# Shaping an antibody against a 2Fe-2S ferredoxin-type domain

The binder covers a surface made mostly of loops, with a short helical stretch and a little strand, on a bacterial 2Fe-2S ferredoxin-type domain-containing protein. Every structure and binding effect here is computed, and none is measured.

Target: MVTIHLNGKDYQVNENSDEPLMRQLTSQGAQIVGACGGAGICMTCAFKVIEGEFTEKTDTEEMMDLPENQRLACQCKPKTDGEIELIY

Starting antibody Fv: VH: EVQLVESGGGLVQPGGSLRLSCAASGFDVDKKMMHWVRQAPGKGLEWVAYIMARLGVTDYADSVKGRFTISADTSKNTAYLQMNSLRAEDTAVYYCARIPMSASSDNEYSQDYWGQGTLVTVSS VL: DIQMTQSPSSLSASVGDRVTITCRASQDILIFLAWYQQKPGKAPKLLIYSATNLLSGVPSRFSGSGSGTDFTLTISSLQPEDFATYYCQQYFTLPLTFGQGTKVEIK

The two are predicted to dock like this:
């Protein structure tokens, strides 16, 4: 389990789960919009990495031309404790 | 330097077919989402299709679905738009583009890239 | 699909004028709105992304505002090179959709 800080709250995320970050955060009540249902073809789950390490970018994320400091919550998991910020 | 060059436009009769090419340089077409966007003479922009070649994912605007096919050949670093059953309303300049789906708040790595456009005229 | 409606369809203004163009989305698109400039015979060029952020190299006289459904592009002091058509575009979800365009003519 690692701790992810988002919007002034801490969330416990299982870095070894098959569930991506977005599902683990929303199951704990985080307000993340996922307009494409986690398919990675929209940007509504995008976040900035403030602190921490995350899994390698997926082919989907590479194809979306994401800025270097941004990830899709539906496409990644944390490796460490961290802090993130939604881009909206 | 990223460059996109369209070719294959021309005059075609209704019901005919045409294949557009978008030769890319400065990046691999299988690593970036590619789009076709068209503009009828004197009209606005209309998104036509996208491809994520490495993932084998494509989608189309309703106006062209079933008639147009987007594809890519990674060995030639080229995207294609196969246009079948052409209609007069398909007359447009066709652009291939790499349009960012996300934009960086730091402004340094979000850049759109467009080709020069190729004209398709569908006329009897 | 998300419809994007621009206003006005065209306008004429003098060099130095403040120009305002609006764009309305048919549903909430948060901040996922881009503005493009297109000059005759050229491909479009991105000016503003995420509703308010200027792309590097875009003159500071351009600014964007808004979120949700209502968005505005402002040119604070119109220059002769700003003669163009401007498009808003949502990228909240696919299919990507553009506004119908606003033609800016310089007197």
């Amino acid at each position: 389990m690692v701790t992810i800080h988002l919007n002034g709250k801490d969330y416990q995320v299982n870095e070894n789960s098959d569930e991506p970050l977005m599902r683990q955060l929303t199951s704990q009540g985080a307000q993340i919009v996922g307009a494409c249902g986690g398919a990675g073809i929209c940007m509504t789950c995008a976040f900035k990495v403030i602190e921490g390490e995350f899994t390698e970018k997926t082919d989907t994320e590479e194809m979306m031309d994401l800025p270097e400091n941004q990830r899709l919550a539906c496409q990644c998991k944390p490796k460490t404790d961290g802090e993130i910020e939604l881009i909206y | 330097e990223v460059q996109l060059v369209e070719s294959g436009g021309g005059l075609v009769q209704p019901g005919g077919s045409l294949r557009l090419s978008c030769a890319a340089s400065g990046f691999d077409v299988d690593k970036k989402m590619m789009h076709w966007v068209r503009q009828a003479p004197g009209k606005g922009l209309e998104w036509v299709a996208y491809i994520m070649a490495r993932l084998g994912v494509t989608d189309y605007a309703d106006s062209v679905k079933g008639r147009f096919t987007i594809s890519a050949d990674t060995s030639k670093n080229t995207a294609y738009l196969q246009m079948n059953s052409l209609r007069a309303e398909d007359t447009a300049v066709y652009y291939c583009a790499r349009i960012p789906m996300s934009a960086s708040s730091d402004n340094e790595y979000s850049q759109d890239y467009w080709g020069q456009g190729t004209l398709v005229t569908v006329s009897s | 699909d998300i419809q994007m409606t621009q206003s006005p369809s065209s306008l004429s203004a003098s060099v130095g004028d403040r120009v305002t163009i609006t764009c309305r989305a048919s549903q909430d698109i948060l901040i996922f709105l881009a503005w493009y400039q297109q000059k005759p015979g050229k491909a479009p060029k991105l000016l503003i992304y995420s509703a308010t952020n200027l792309l590097s190299g875009v003159p500071s006289r351009f600014s964007g505002s808004g979120s949700g459904t209502d968005f505005t592009l402002t040119i604070s002091s119109l220059q002769p090179e700003d003669f163009a058509t401007y498009y808003c575009q949502q990228y909240f979800t696919l299919p990507l959709t553009f506004g119908q365009g606003t033609k800016v003519e310089i007197k």

Numbering runs sequentially along each chain rather than following an antibody scheme. Each variant is built on, and compared with, the baseline: the best design so far.

## Variant 1

How does heavy-chain Met52Ile affect the predicted favourability of binding?

Result: It goes down. This CDR-H2 mutation trades a flexible side chain for a branched one. Neither design docks convincingly, so contacts cannot explain the decline.

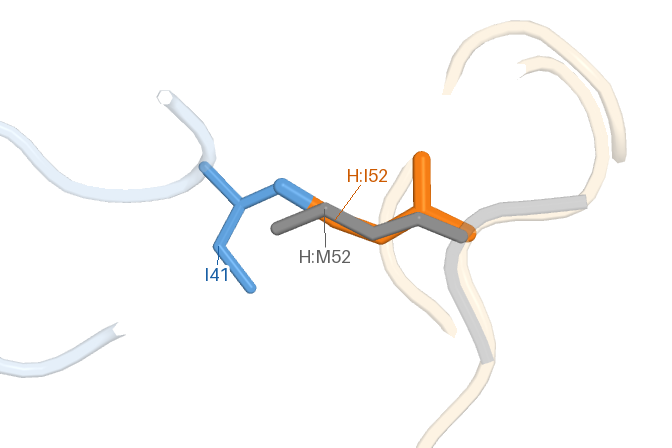
Heavy-chain Met52Ile near target Ile41, with the old side chain gray, the new one orange and the target's residues blue. Dashes in these pictures mark polar contacts in a single prediction; the text counts only contacts that most of the models share.

## Variant 2

Is heavy-chain Lys31Tyr/Ala53Phe expected to make the binder stick better?

Result: No, predicted binding is worse. Adding aromatic rings to CDR-H1 and CDR-H2 leaves the binding mode uncertain, with no dependable contacts to interpret.

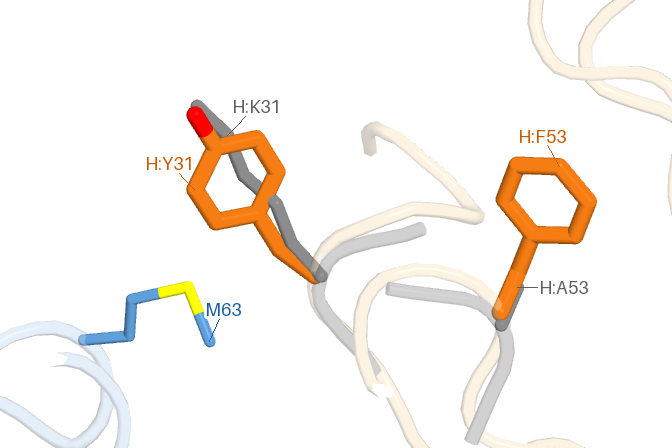
Heavy-chain Lys31Tyr/Ala53Phe near target Met63.

## Variant 3

What is the computed binding outcome of heavy-chain Leu55Val/Ser102Asn/Asn107Pro with light-chain Leu30Ile?

Result: An improvement, and this becomes the baseline. A credible binding mode appears. Heavy-chain Val55 rests against target Asp59, heavy-chain Asn102 against target Met43, and light-chain Ile30 against target Val33 and Tyr88. Heavy-chain Pro107 makes no lasting contact, though it may stiffen CDR-H3. No single mutation can take the credit.

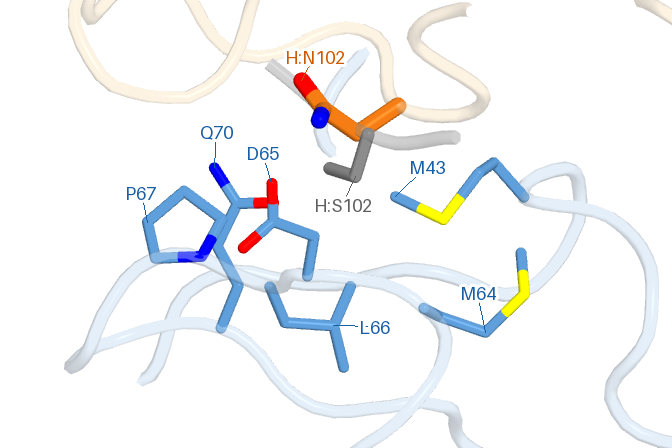
Heavy-chain Ser102Asn among target Met43, Met64, Asp65 and Gln70.

## Variant 4

Would heavy-chain Tyr109Ile be predicted to mature affinity?

Result: No, predicted affinity stays about flat, and the tyrosine is kept. Its CDR-H3 ring lies against target Asp65, Leu66 and Pro67, whereas isoleucine only grazes Asp65. Heavy-chain Met52 also loses target Met64. These contacts appear dispensable at this stage.

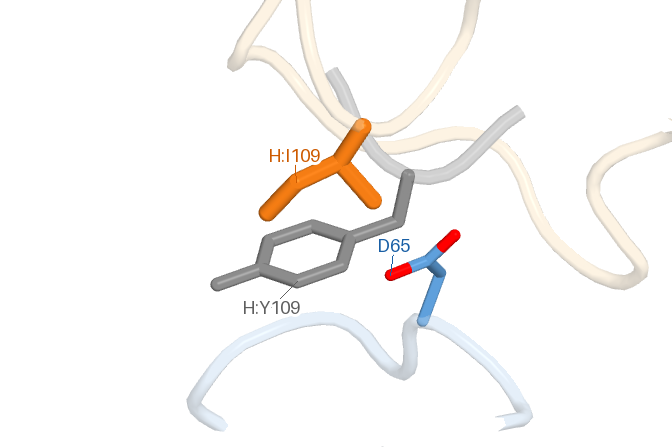
Heavy-chain Tyr109Ile beside target Asp65.

## Variant 5

How does heavy-chain Asp30Trp/Asn102Tyr stack up against the baseline on modelled binding?

Result: Behind it. Heavy-chain Trp30 merely brushes target Met63, as the aspartate does. Heavy-chain Tyr102 keeps target Met43 and adds Met64, Asp65 and Leu66, but heavy-chain Met52 loses target Met64. The added bulk may disturb neighbouring packing, although either mutation could be responsible.

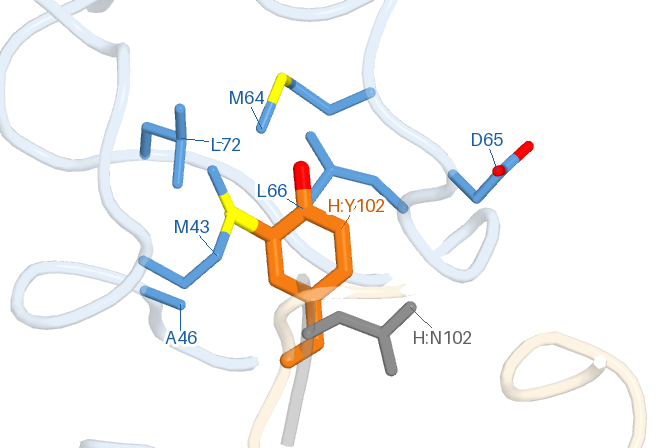
Heavy-chain Asn102Tyr among target Met43, Met64, Asp65 and Leu66.

## Variant 6

What does heavy-chain Ala103Val do to the computed favourability of binding?

Result: It goes up, and the valine is carried forward. Both side chains meet target Ile87, but valine offers this hydrophobic partner more nonpolar surface. Neighbouring heavy-chain Asn102 also gains a hydrogen bond to target Gln70, suggesting that CDR-H3 sits better.

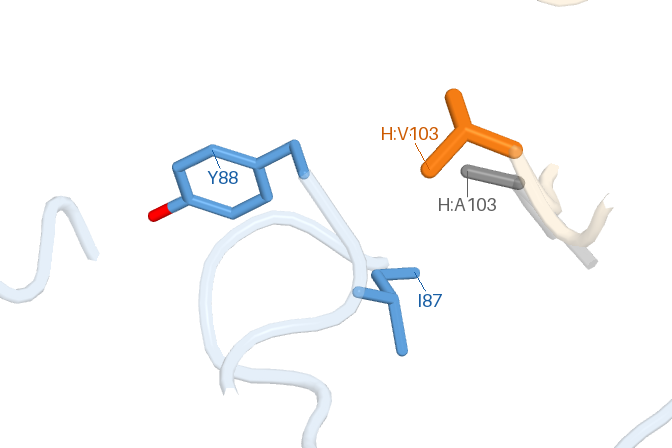
Heavy-chain Ala103Val near target Ile87 and Tyr88.

## Variant 7

Does heavy-chain Ala53Leu/Met101Gly/Asn102Gln with light-chain Phe92Leu help the binder hold on in the predictions?

Result: No, predicted binding is far worse, and the antibody no longer docks reliably. In the baseline, heavy-chain Ala53 skims target Met63 and heavy-chain Met101 meets target Met64. Heavy-chain Asn102 touches target Met43 and hydrogen-bonds to Gln70 and the Asp65 backbone, while light-chain Phe92 covers target Val33, Ala35 and Thr44. Removing nonpolar bulk while lengthening the amide plausibly undermines several supports at once.

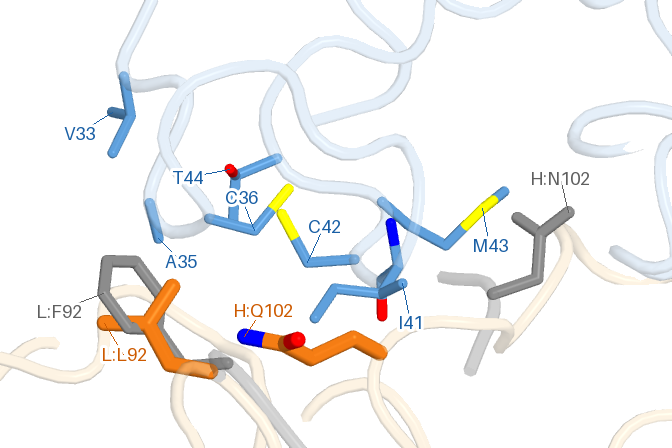
Heavy-chain Asn102Gln and light-chain Phe92Leu overlaid near target Val33, Ala35, Met43 and Thr44.

## Variant 8

What happens to modelled binding with heavy-chain Lys32Arg/Tyr50Ser/Val103Ile and light-chain Ile30Arg?

Result: A large reduction, with no trustworthy binding mode. The mutations alter heavy-chain Lys32's salt bridge to target Asp65, heavy-chain Tyr50's faint touch on target Ile41, and heavy-chain Val103's packing with target Ile87. Light-chain Arg30 also puts a charge where isoleucine meets target Tyr88. This variant cannot separate their effects.

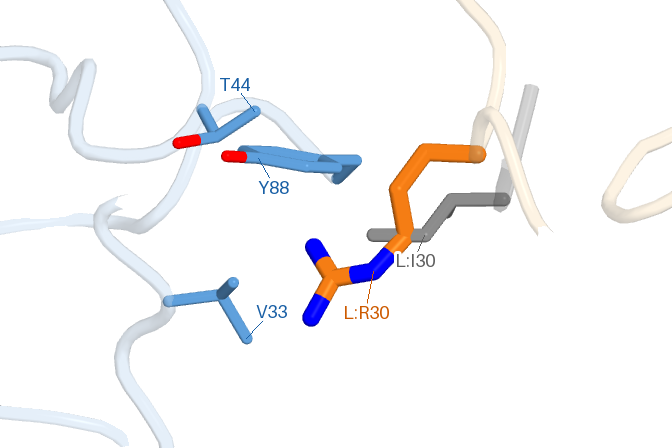
Light-chain Ile30Arg near target Val33, Thr44 and Tyr88.

## Variant 9

Would heavy-chain Lys32Arg alone count as affinity-maturing in the predictions?

Result: No, it sharply erodes predicted affinity. Arginine keeps the CDR-H1 salt bridge to target Asp65 and adds a hydrogen bond to the target's Glu62 backbone. However, heavy-chain Arg54 loses its packing with target Met63, and heavy-chain Asn102 its bond to target Gln70. The larger charged group probably shifts the surrounding loops. This mutation could also account for much of the loss in variant 8.

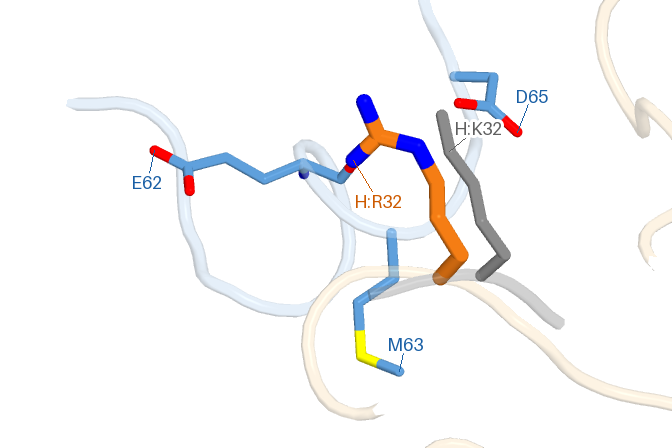
Heavy-chain Lys32Arg beside target Glu62, Met63 and Asp65.

## Variant 10

Where does heavy-chain Asp30Pro/Arg54Ile/Val55Leu with light-chain Leu94Phe stand against the baseline on computed binding?

Result: Far behind it, without a settled binding mode. In the baseline, heavy-chain Arg54 forms a salt bridge with target Asp59 and lies along Met63, while heavy-chain Val55 also meets target Asp59. Isoleucine cannot supply that charge pairing, a plausible cost. The other mutations may contribute: heavy-chain Pro30 constrains the backbone near target Met63, and light-chain Phe94 enlarges a side chain that packs against target Ile41.

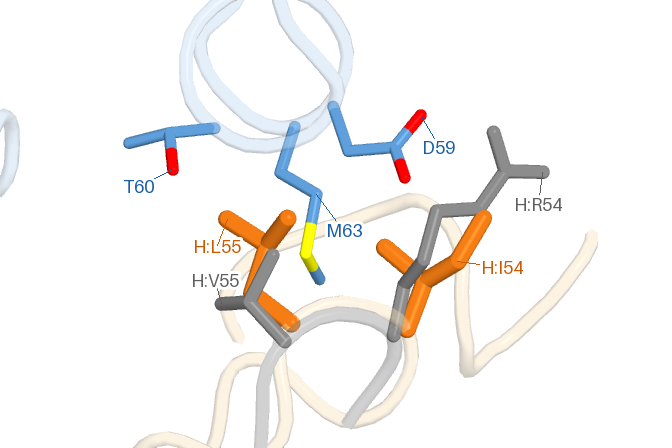
Heavy-chain Arg54Ile/Val55Leu overlaid near target Asp59, Thr60 and Met63.

## Variant 11

How does predicted binding respond to heavy-chain Met33Val/Asp112Gln with light-chain Phe92Tyr?

Result: It becomes more favourable, and all three mutations join the baseline. Light-chain Tyr92 preserves the ring's contacts with target Val33, Ala35 and Thr44. Heavy-chain position 33 still only skims the target, and position 112 makes no lasting contact.

Elsewhere in the heavy chain, Tyr50 now packs against target Ile41 and Pro100 against target Asp65, while Met101 exchanges target Met64 for Cys42. The smaller valine may let its neighbours settle closer, but its effect is not isolated.

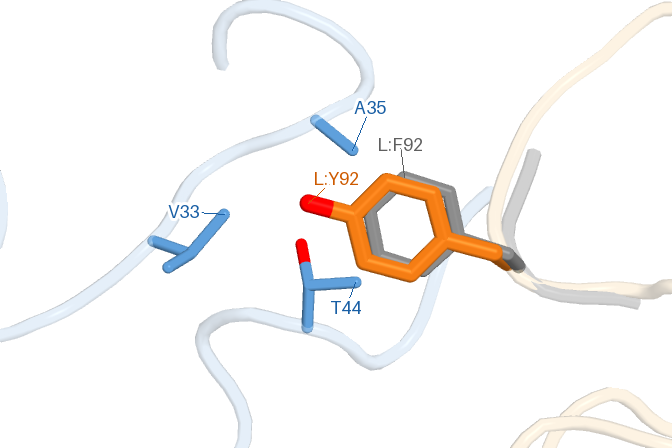
Light-chain Phe92Tyr against target Val33, Ala35 and Thr44.

## Variant 12

Is the binder expected to grip better with heavy-chain Asp30Ser/Arg98Asp/Asn102Arg and light-chain Ile30Asn?

Result: No, predicted binding is much worse, and docking becomes uncertain. Heavy-chain Asp30 has only a marginal contact to lose, but Arg98Asp places a negative charge near target Asp65. A long arginine replaces heavy-chain Asn102, the partner of target Asp65 and Gln70, and light-chain position 30 turns polar beside target Tyr88. Repulsion, crowding and lost packing are all possible causes.

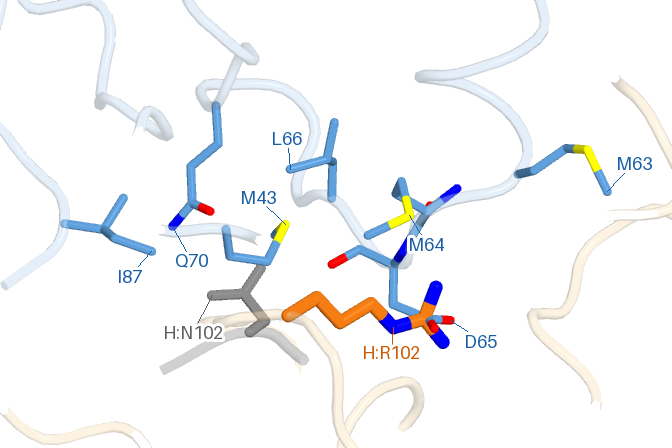
Heavy-chain Asn102Arg overlaid near target Met43, Asp65 and Gln70.

## Variant 13

What is the modelled binding outcome of heavy-chain Val57Ala with light-chain Leu94Ile?

Result: An improvement, and both are carried forward. Light-chain Ile94 meets target Ile41 just as leucine does, and heavy-chain position 57 has no stable contact before or after. Heavy-chain Met52 and Met101 both regain target Met64, so the benefit may come indirectly, through closer hydrophobic packing.

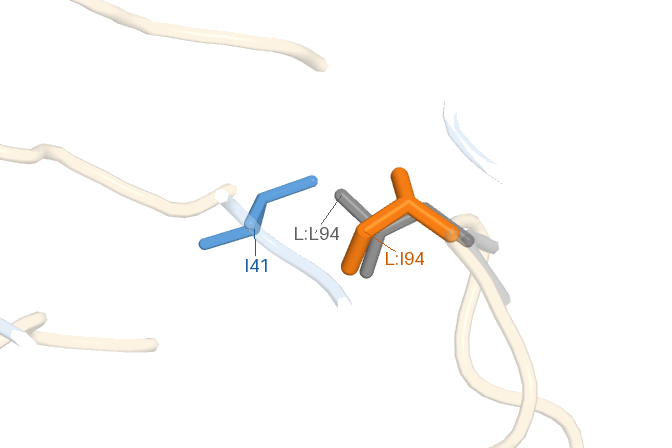
Light-chain Leu94Ile against target Ile41.

## Variant 14

Is heavy-chain Pro100Gln/Tyr109Met with light-chain Phe32Tyr predicted to mature affinity?

Result: No, predicted affinity falls steeply. Heavy-chain Gln100 replaces packing against target Asp65 with hydrogen bonds to it and the Met63 backbone. Heavy-chain Met109 meets target Asp65 instead of Leu66 and Pro67. Light-chain Tyr32 bonds to the target's Met43 backbone but loses Tyr88.

Meanwhile, heavy-chain Met101 trades target Met43 and Met64 for Ile41, and heavy-chain Asn102 loses its bond to the target's Asp65 backbone. The new hydrogen bonds apparently fail to repay this rearrangement.

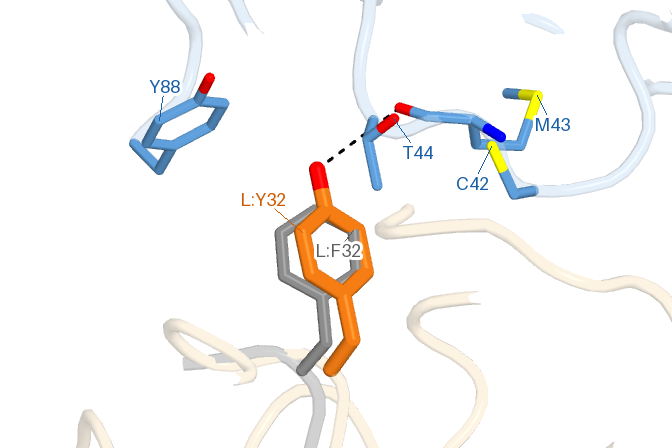
Light-chain Phe32Tyr near target Cys42, Met43, Thr44 and Tyr88.

## Variant 15

How does heavy-chain Val33Pro with light-chain Leu33Phe/Asn53Ser/Tyr92Phe compare with the baseline on predicted binding?

Result: It falls behind. Heavy-chain Pro33 keeps valine's contact with target Ile41. Light-chain Phe92 retains target Ala35 and Thr44 and adds Val33, while light-chain positions 33 and 53 make no lasting contact. The cost may be indirect: heavy-chain Pro100 loses target Asp65, and heavy-chain Met101 again leaves target Met43 and Met64 for Ile41.

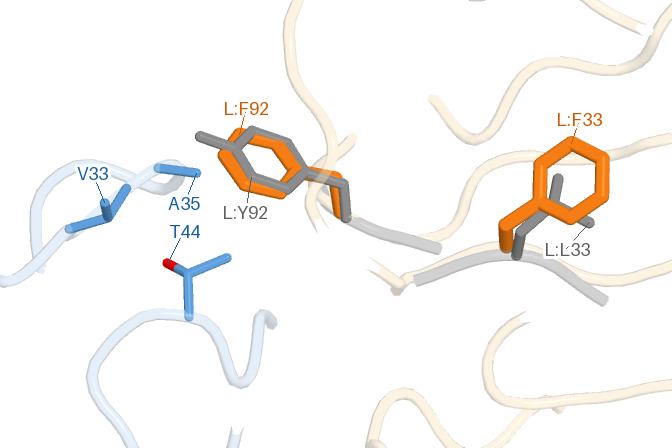
Light-chain Leu33Phe/Tyr92Phe, with target Val33, Ala35 and Thr44.

## Variant 16

How does heavy-chain Val29Ile/Pro100Arg/Tyr109Leu affect the computed favourability of binding?

Result: It goes down. Heavy-chain position 29 still only brushes target Met63. Heavy-chain Arg100 keeps contact with target Asp65 and adds a hydrogen bond to its backbone, but heavy-chain Leu109 gives up target Leu66 and Pro67, and heavy-chain Met101 loses target Met43. Since variant 4 tolerates losing the tyrosine, removing proline's constraint on CDR-H3 is a plausible, unproven cause.

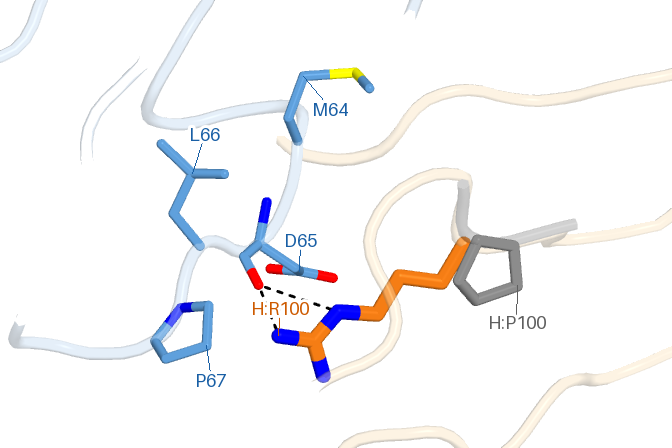
Heavy-chain Pro100Arg near target Met64, Asp65, Leu66 and Pro67.

## The best design and what the target wants

Variant 13 is the best overall, with a confidently modelled interface and far better predicted binding than the start. It carries heavy-chain Met33Val/Leu55Val/Val57Ala/Ser102Asn/Ala103Val/Asn107Pro/Asp112Gln and light-chain Leu30Ile/Phe92Tyr/Leu94Ile.

Final sequence: VH: EVQLVESGGGLVQPGGSLRLSCAASGFDVDKKVMHWVRQAPGKGLEWVAYIMARVGATDYADSVKGRFTISADTSKNTAYLQMNSLRAEDTAVYYCARIPMNVSSDPEYSQQYWGQGTLVTVSS VL: DIQMTQSPSSLSASVGDRVTITCRASQDIIIFLAWYQQKPGKAPKLLIYSATNLLSGVPSRFSGSGSGTDFTLTISSLQPEDFATYYCQQYYTIPLTFGQGTKVEIK

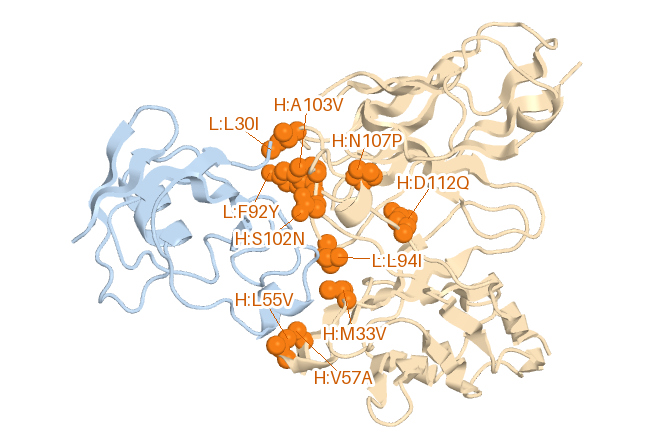
The whole final complex, with the target pale blue, the binder pale orange and side chains that differ from the start as orange spheres.

The predictions favour a snug nonpolar centre. Heavy-chain Met52 and Met101 share target Met64, with the former also reaching Met63 and the latter Cys42 and Met43. Heavy-chain Val33, Tyr50 and Met52 join light-chain Ile94 around target Ile41, and heavy-chain Val103 suits target Ile87. In the light chain, Ile30, Ile31 and Phe32 cover target Tyr88, while the Tyr92 ring lies against target Ala35 and Thr44.

They also favour well-sized polar partners: heavy-chain Lys32 for target Asp65, heavy-chain Arg54 for target Asp59, and heavy-chain Asn102 for target Gln70 and the Asp65 backbone.

The clearest thing to avoid is arginine at heavy-chain position 32. Evidence from combined mutations also argues against enlarging heavy-chain Asn102, replacing heavy-chain Pro100, or making light-chain position 30 polar. In these predictions, extra hydrogen bonds do not pay when they come with a loss of existing packing.